# Nanobody mutations against a Stentor coeruleus F5/8 type C domain-containing protein

The starting design is a 123-residue nanobody modelled against an F5/8 type C domain-containing protein from Stentor coeruleus. All structures and binding effects described here are computed, not measured.

Target: MYLPKKCLAIGNTCVNNYYYQVKSFDVKPWPPDRGKNITIDMGGVFHQSVTVADIGIGQSINNQSWKYSTVTVNQAFSNGESHTFSTAIPAGSDPGSYYIQYSLKGLSDIFIACWSFEYQLS

Starting design: QVQLQESGGGLVQAGGSLRLSCAASGRTLNILLMGWFRQAPGKEREFVTAIIVLDGRTNYADSVKGRFTISRDNAKNTAYLQMNSLKPEDTAVYYCAGSELVRARAAEDFKYWGQGTQVTVSS

Numbering is sequential along each chain, with no antibody scheme. Target residues are always labelled as such, and all others are the binder's.

CDR3 supplies most of the contacts. E100 forms a salt bridge with target K105, the backbones at 100 and 102 hydrogen-bond to target Q101, and L101, R103, E108 and D109 gather around target S65 and W66. K111 pairs with target D109. In CDR1, N30 and L32 meet target F111, while L54 in CDR2 rests on the target's T13–N16 loop.

## L54I and A106Y

Think of L54I with A106Y as a predicted upgrade to binding over the start. I54 keeps target C14 and V15 but leaves target T13 and N16. Where alanine only grazes target S65, Y106 lies against target Q64 and S65 and hydrogen-bonds to the target N63 backbone. The tyrosine's reach plausibly explains the gain, though neither mutation is tested alone. This candidate becomes the working design.

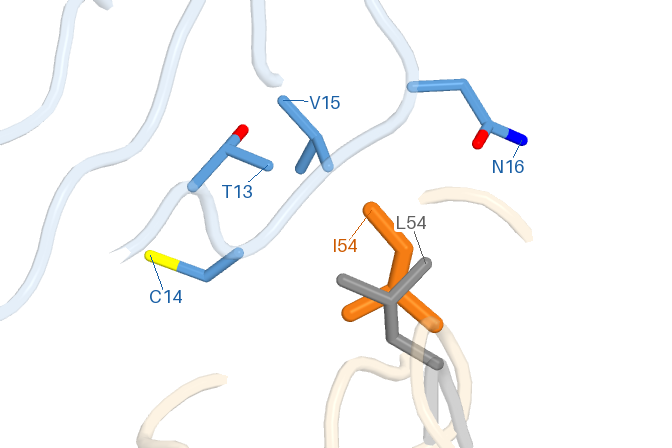
L54I beside target T13–N16, with the old side chain gray, the new one orange and target residues blue. Only one of the repeated predictions is pictured each time, with dashes for its possible hydrogen bonds; only those that persist from model to model count as bonds in the text.

## L29D and V102I

The binder bearing L29D and V102I is predicted to stick better than the working design. Position 29 only brushes target F111, before and after. I102 retains the backbone hydrogen bond to target Q101 and, being larger than valine, reaches target C14, which may improve nonpolar packing. Both mutations are carried forward.

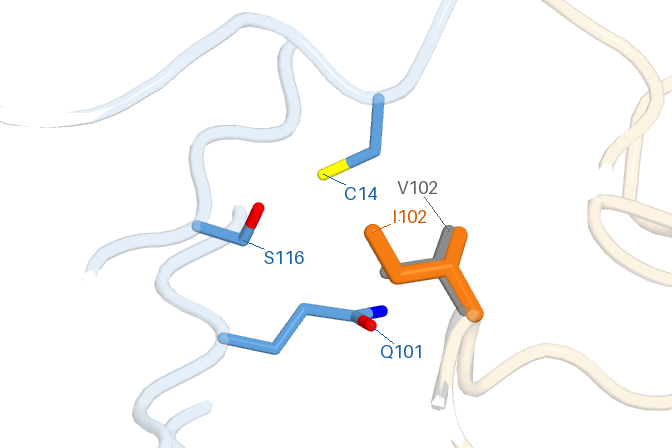
V102I with target C14, Q101 and S116.

## L33A, I54G, E100S and Y106A

When L33A, I54G, E100S and Y106A are introduced, the modelled complex is far weaker. Position 33 has no steady target contact in either form, but the other mutations all remove interactions. G54 has no side chain to set against target C14 and V15, S100 cannot form the salt bridge to target K105, and A106 gives up the bond to target N63. The working design stands.

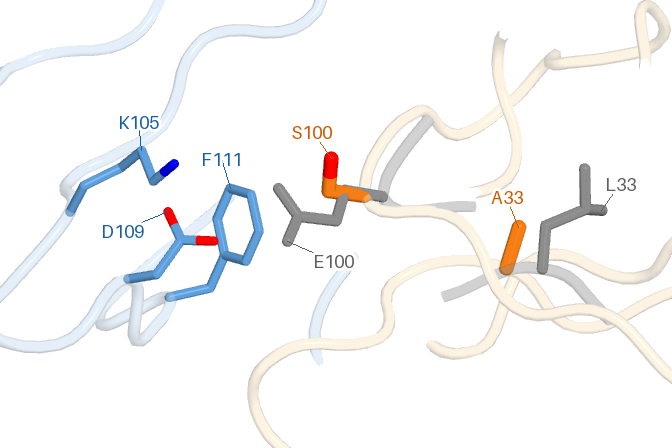
E100S and L33A with target K105, D109 and F111.

## R27W, I54A, E108Q and D109F

Note that R27W, I54A, E108Q and D109F together are expected to weaken the complex greatly. W27 trades a hydrogen bond to the target S108 backbone for contact with target I110. A54 loses target V15, and Q108 lets go of target S65. F109 still touches target S65 and W66, but its ring cannot reproduce aspartate's hydrogen bond to the target W66 backbone, and Y106 also loses its bond to target N63. None is kept.

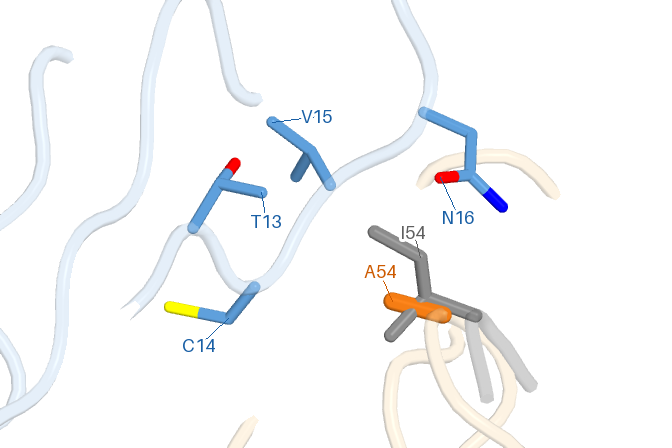
I54A beside target T13–N16.

## I54L, E100D, I102L and Y106S

With I54L, E100D, I102L and Y106S in place, predicted binding falls sharply. L54 exchanges target V15 for target T13 and N16, D100 preserves the salt bridge, and L102 adds target Y99. S106 hydrogen-bonds to target S65 but leaves target N63 and Q64. These modest shifts do not clearly explain so large a drop. The candidate is set aside.

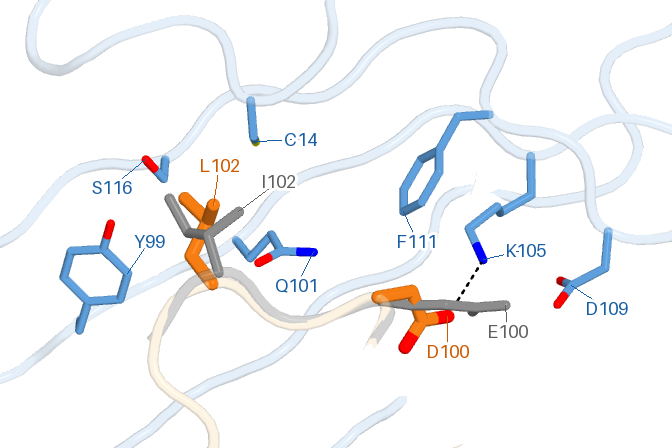
E100D and I102L with target C14, Y99, Q101 and K105.

## I52Q, I54G, R103W and A104T

The predicted grip of the I52Q, I54G, R103W and A104T variant loosens greatly. Positions 52 and 104 have little or no target contact either way. G54 again vacates target C14 and V15, while W103 stays against target Y99 without arginine's hydrogen bond to it. Either loss could contribute, and the working design is unchanged.

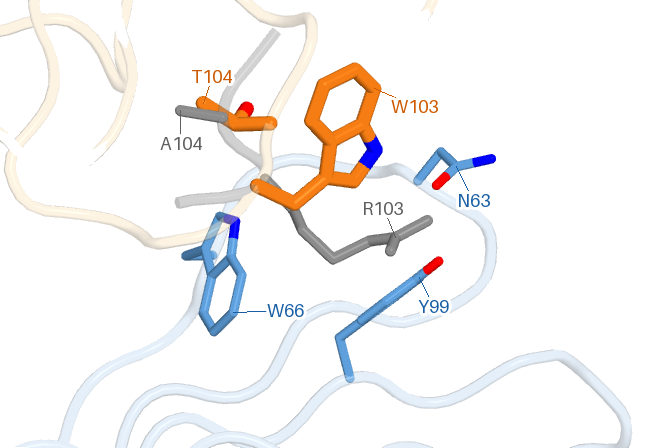
R103W and A104T with target N63, W66 and Y99.

## N30I, L32M, I54M and E100D

Think of N30I, L32M, I54M and E100D as a large predicted downgrade. Both methionines maintain their predecessors' contacts, and D100 still pairs with target K105. The clearest loss is at position 30, where nonpolar isoleucine cannot replace asparagine's hydrogen bond to the target D109 backbone and only skims target F111. The set is discarded.

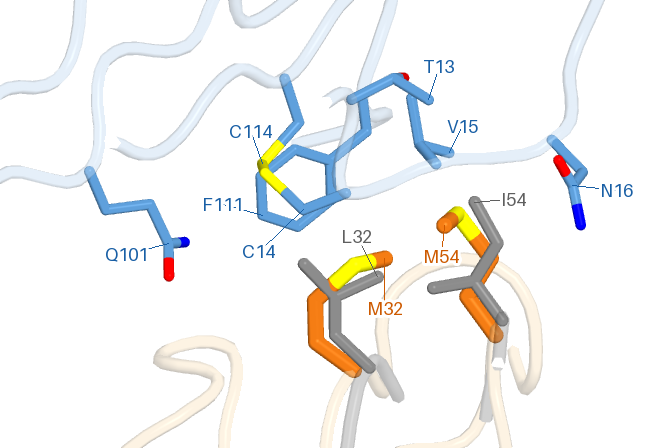
I54M and L32M with target T13–N16 and F111.

## L32V, I54S, E100T and L101I

The binder bearing L32V, I54S, E100T and L101I is predicted to stick far worse than the working design. V32 loses target V15, S54 loses target C14, and neutral T100 loses the salt bridge to target K105. A new backbone bond from S54 to target N16 and contact between I101 and target Y68 apparently fail to compensate. Nothing is carried forward.

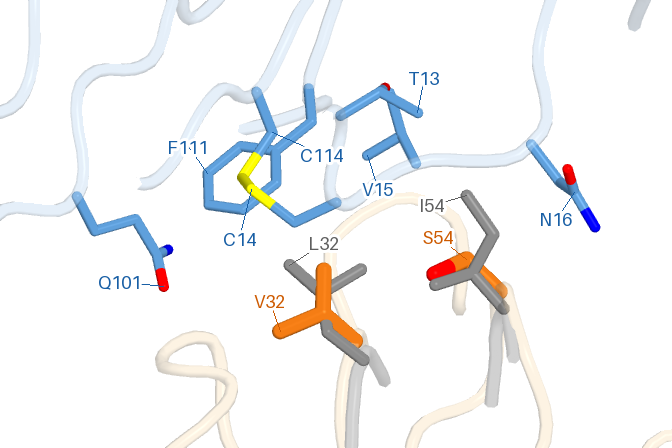
I54S and L32V with target T13–N16 and F111.

## D29R, L32V, R103K and Y106T

When D29R, L32V, R103K and Y106T are introduced, the modelled complex is about as tight as before. The long R29 reaches target V15, Y19 and I110, and hydrogen-bonds to target N16 and the target F111 backbone. V32 swaps target V15 for target C14. K103 loses the hydrogen bond to target Y99, and T106 bonds to target S65 instead of target N63. Gains in CDR1 may offset losses in CDR3. The working design stays.

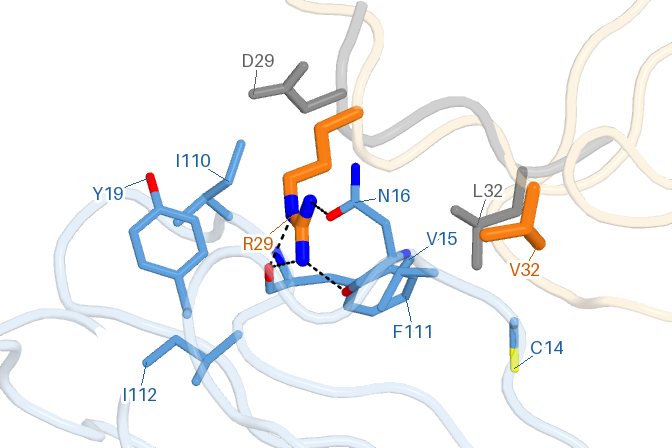
D29R and L32V with target C14, V15, N16, Y19, I110 and F111.

## L32I and D109K

Note that L32I with D109K is expected to weaken the complex substantially. I32 keeps target V15 and F111 and adds target C14, so suspicion falls on the charge reversal. K109 loses the hydrogen bond to the target W66 backbone and nearly all contact there, while Y106 detaches from target N63 and S65. Neither mutation is kept.

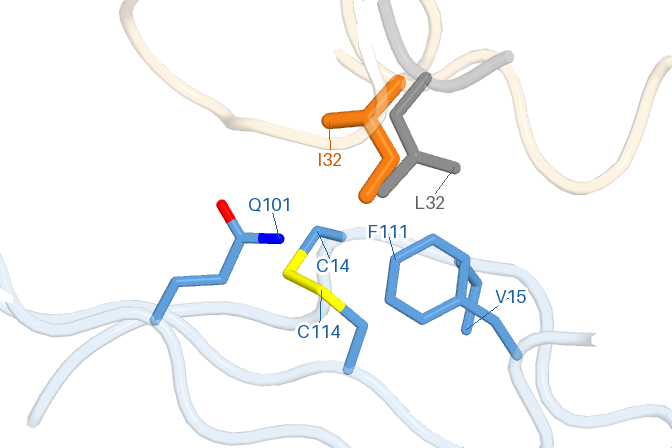
L32I with target C14, V15 and F111.

## I102V and D109F

With I102V and D109F in place, predicted binding falls steeply. V102 retains target C14 and Q101 and adds target Y99. F109 again lacks the bond to target W66, and Y106 again loses target N63 and S65. This pattern accompanies each replacement of D109, suggesting that the aspartate helps position CDR3 along this target loop. The working design is retained.

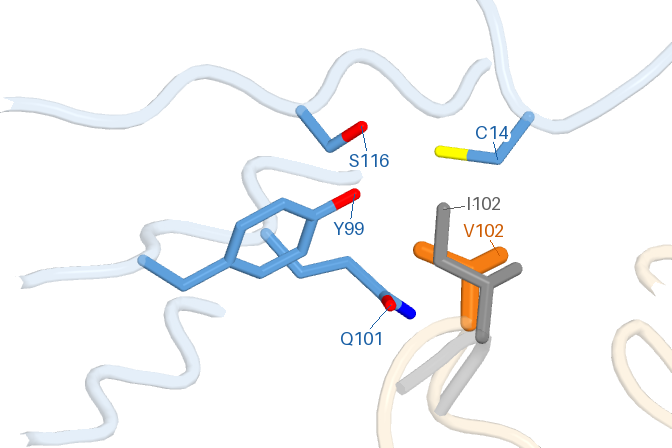
I102V with target C14, Y99 and Q101.

## I52R, I54L, L101F and A104T

The predicted grip of the I52R, I54L, L101F and A104T variant tightens. The ring of F101 spans target W66 and Y68, where leucine reaches only the tryptophan, a plausible fit for this aromatic patch. L54 regains target T13, while R52 and T104 merely graze target Y99 and W66, respectively. Nearby, I102 gains target Y99 and R103 bonds to target N63. No mutation can be credited alone, and all four enter the working design.

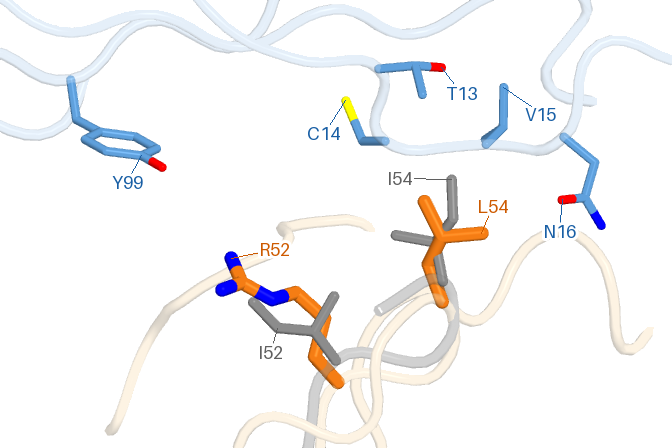
I54L and I52R with target T13–N16 and Y99.

## R103L and T104S

Think of R103L with T104S as roughly neutral for predicted binding. L103 loses the hydrogen bond to target N63 but keeps the backbone bond to target W66 and lies against target W66 and Y99. Position 104 remains peripheral. A positive charge at 103 thus appears dispensable here, but the pair is not adopted.

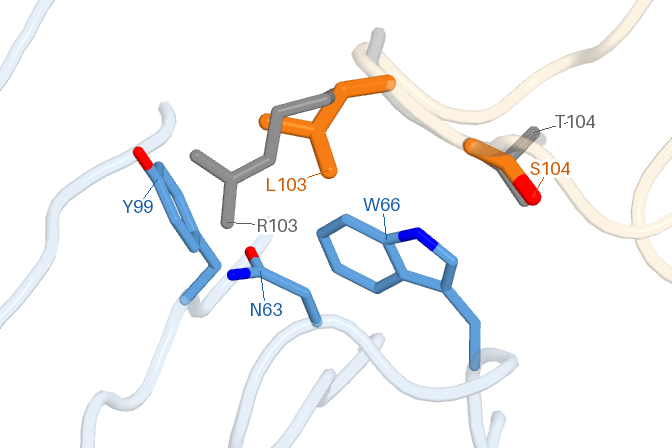
R103L and T104S with target N63, W66 and Y99.

## E100D, F101L, I102T and Y106A

The binder bearing E100D, F101L, I102T and Y106A is predicted to stick worse than the working design. The shorter D100 misses target K105 this time, L101 loses target Y68, and A106 loses target N63 and Q64. T102 adds hydrogen bonds to target Y99 and Q101, and R103 pairs with target E118, apparently without making up the difference. The candidate is dropped.

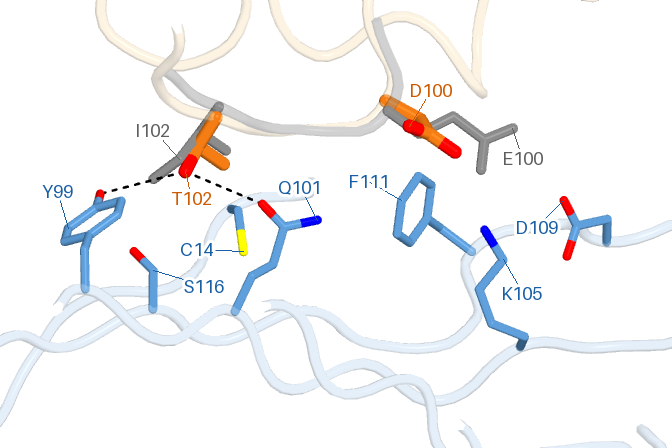
I102T and E100D with target C14, Y99, Q101 and K105.

## E100V, F101L, I102P and Y106A

When E100V, F101L, I102P and Y106A are introduced, the modelled complex is far weaker. L101 and A106 shed the same contacts as before, and V100 cannot pair with target K105. P102 leaves target C14 and, having no backbone NH, loses the hydrogen bond to target Q101. That bond may account for the steeper drop, although position 100 also differs. These mutations are not kept.

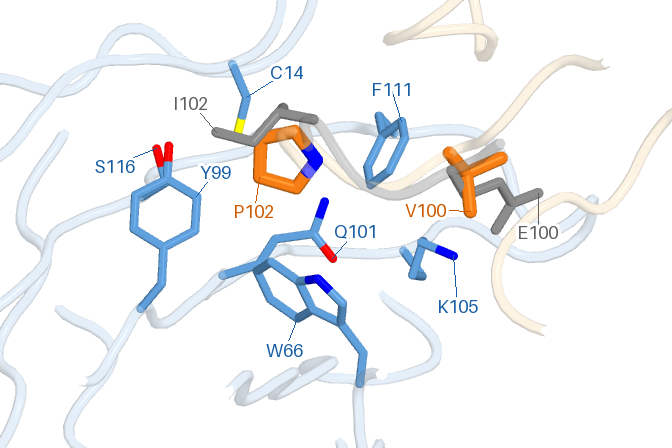
I102P and E100V with target C14, W66, Y99, Q101 and K105.

## The best design and what the target favors

The best design carries L29D, I52R, L101F, V102I, A104T and A106Y, with position 54 back to leucine. It is predicted to bind far better than the start, with a confidently modelled interface.

Final design: QVQLQESGGGLVQAGGSLRLSCAASGRTDNILLMGWFRQAPGKEREFVTAIRVLDGRTNYADSVKGRFTISRDNAKNTAYLQMNSLKPEDTAVYYCAGSEFIRTRYAEDFKYWGQGTQVTVSS

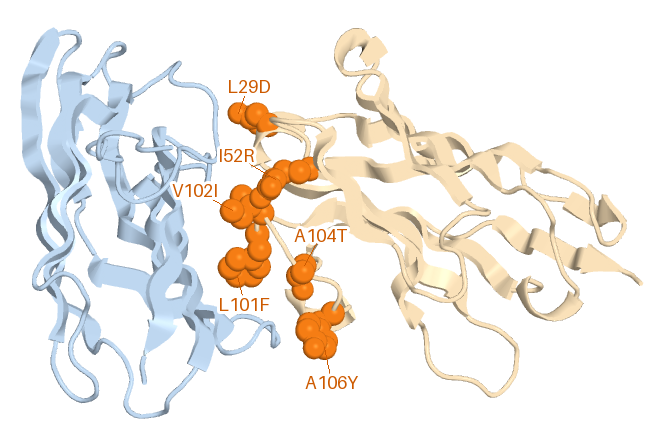
The whole final complex, with the target pale blue, the binder pale orange and side chains that differ from the start as orange spheres.

The predictions favor a CDR3 anchored by E100 at target K105, by D109 at the target W66 backbone, and by backbone bonds from 100 and 102 to target Q101. They also favor phenylalanine at 101 over target W66 and Y68, isoleucine at 102 against target C14 and Y99, and tyrosine at 106 along target N63–S65. Outside CDR3, they prefer leucine or isoleucine at 54 on target C14 and V15, and asparagine at 30 beside the target backbone. Positions 29, 32, 103 and 104 appear more tolerant.

Because mutations always come in groups, these preferences are inferences. The predictions argue against replacing E100, even with aspartate, and against phenylalanine or lysine at 109, small residues at 54 and proline at 102.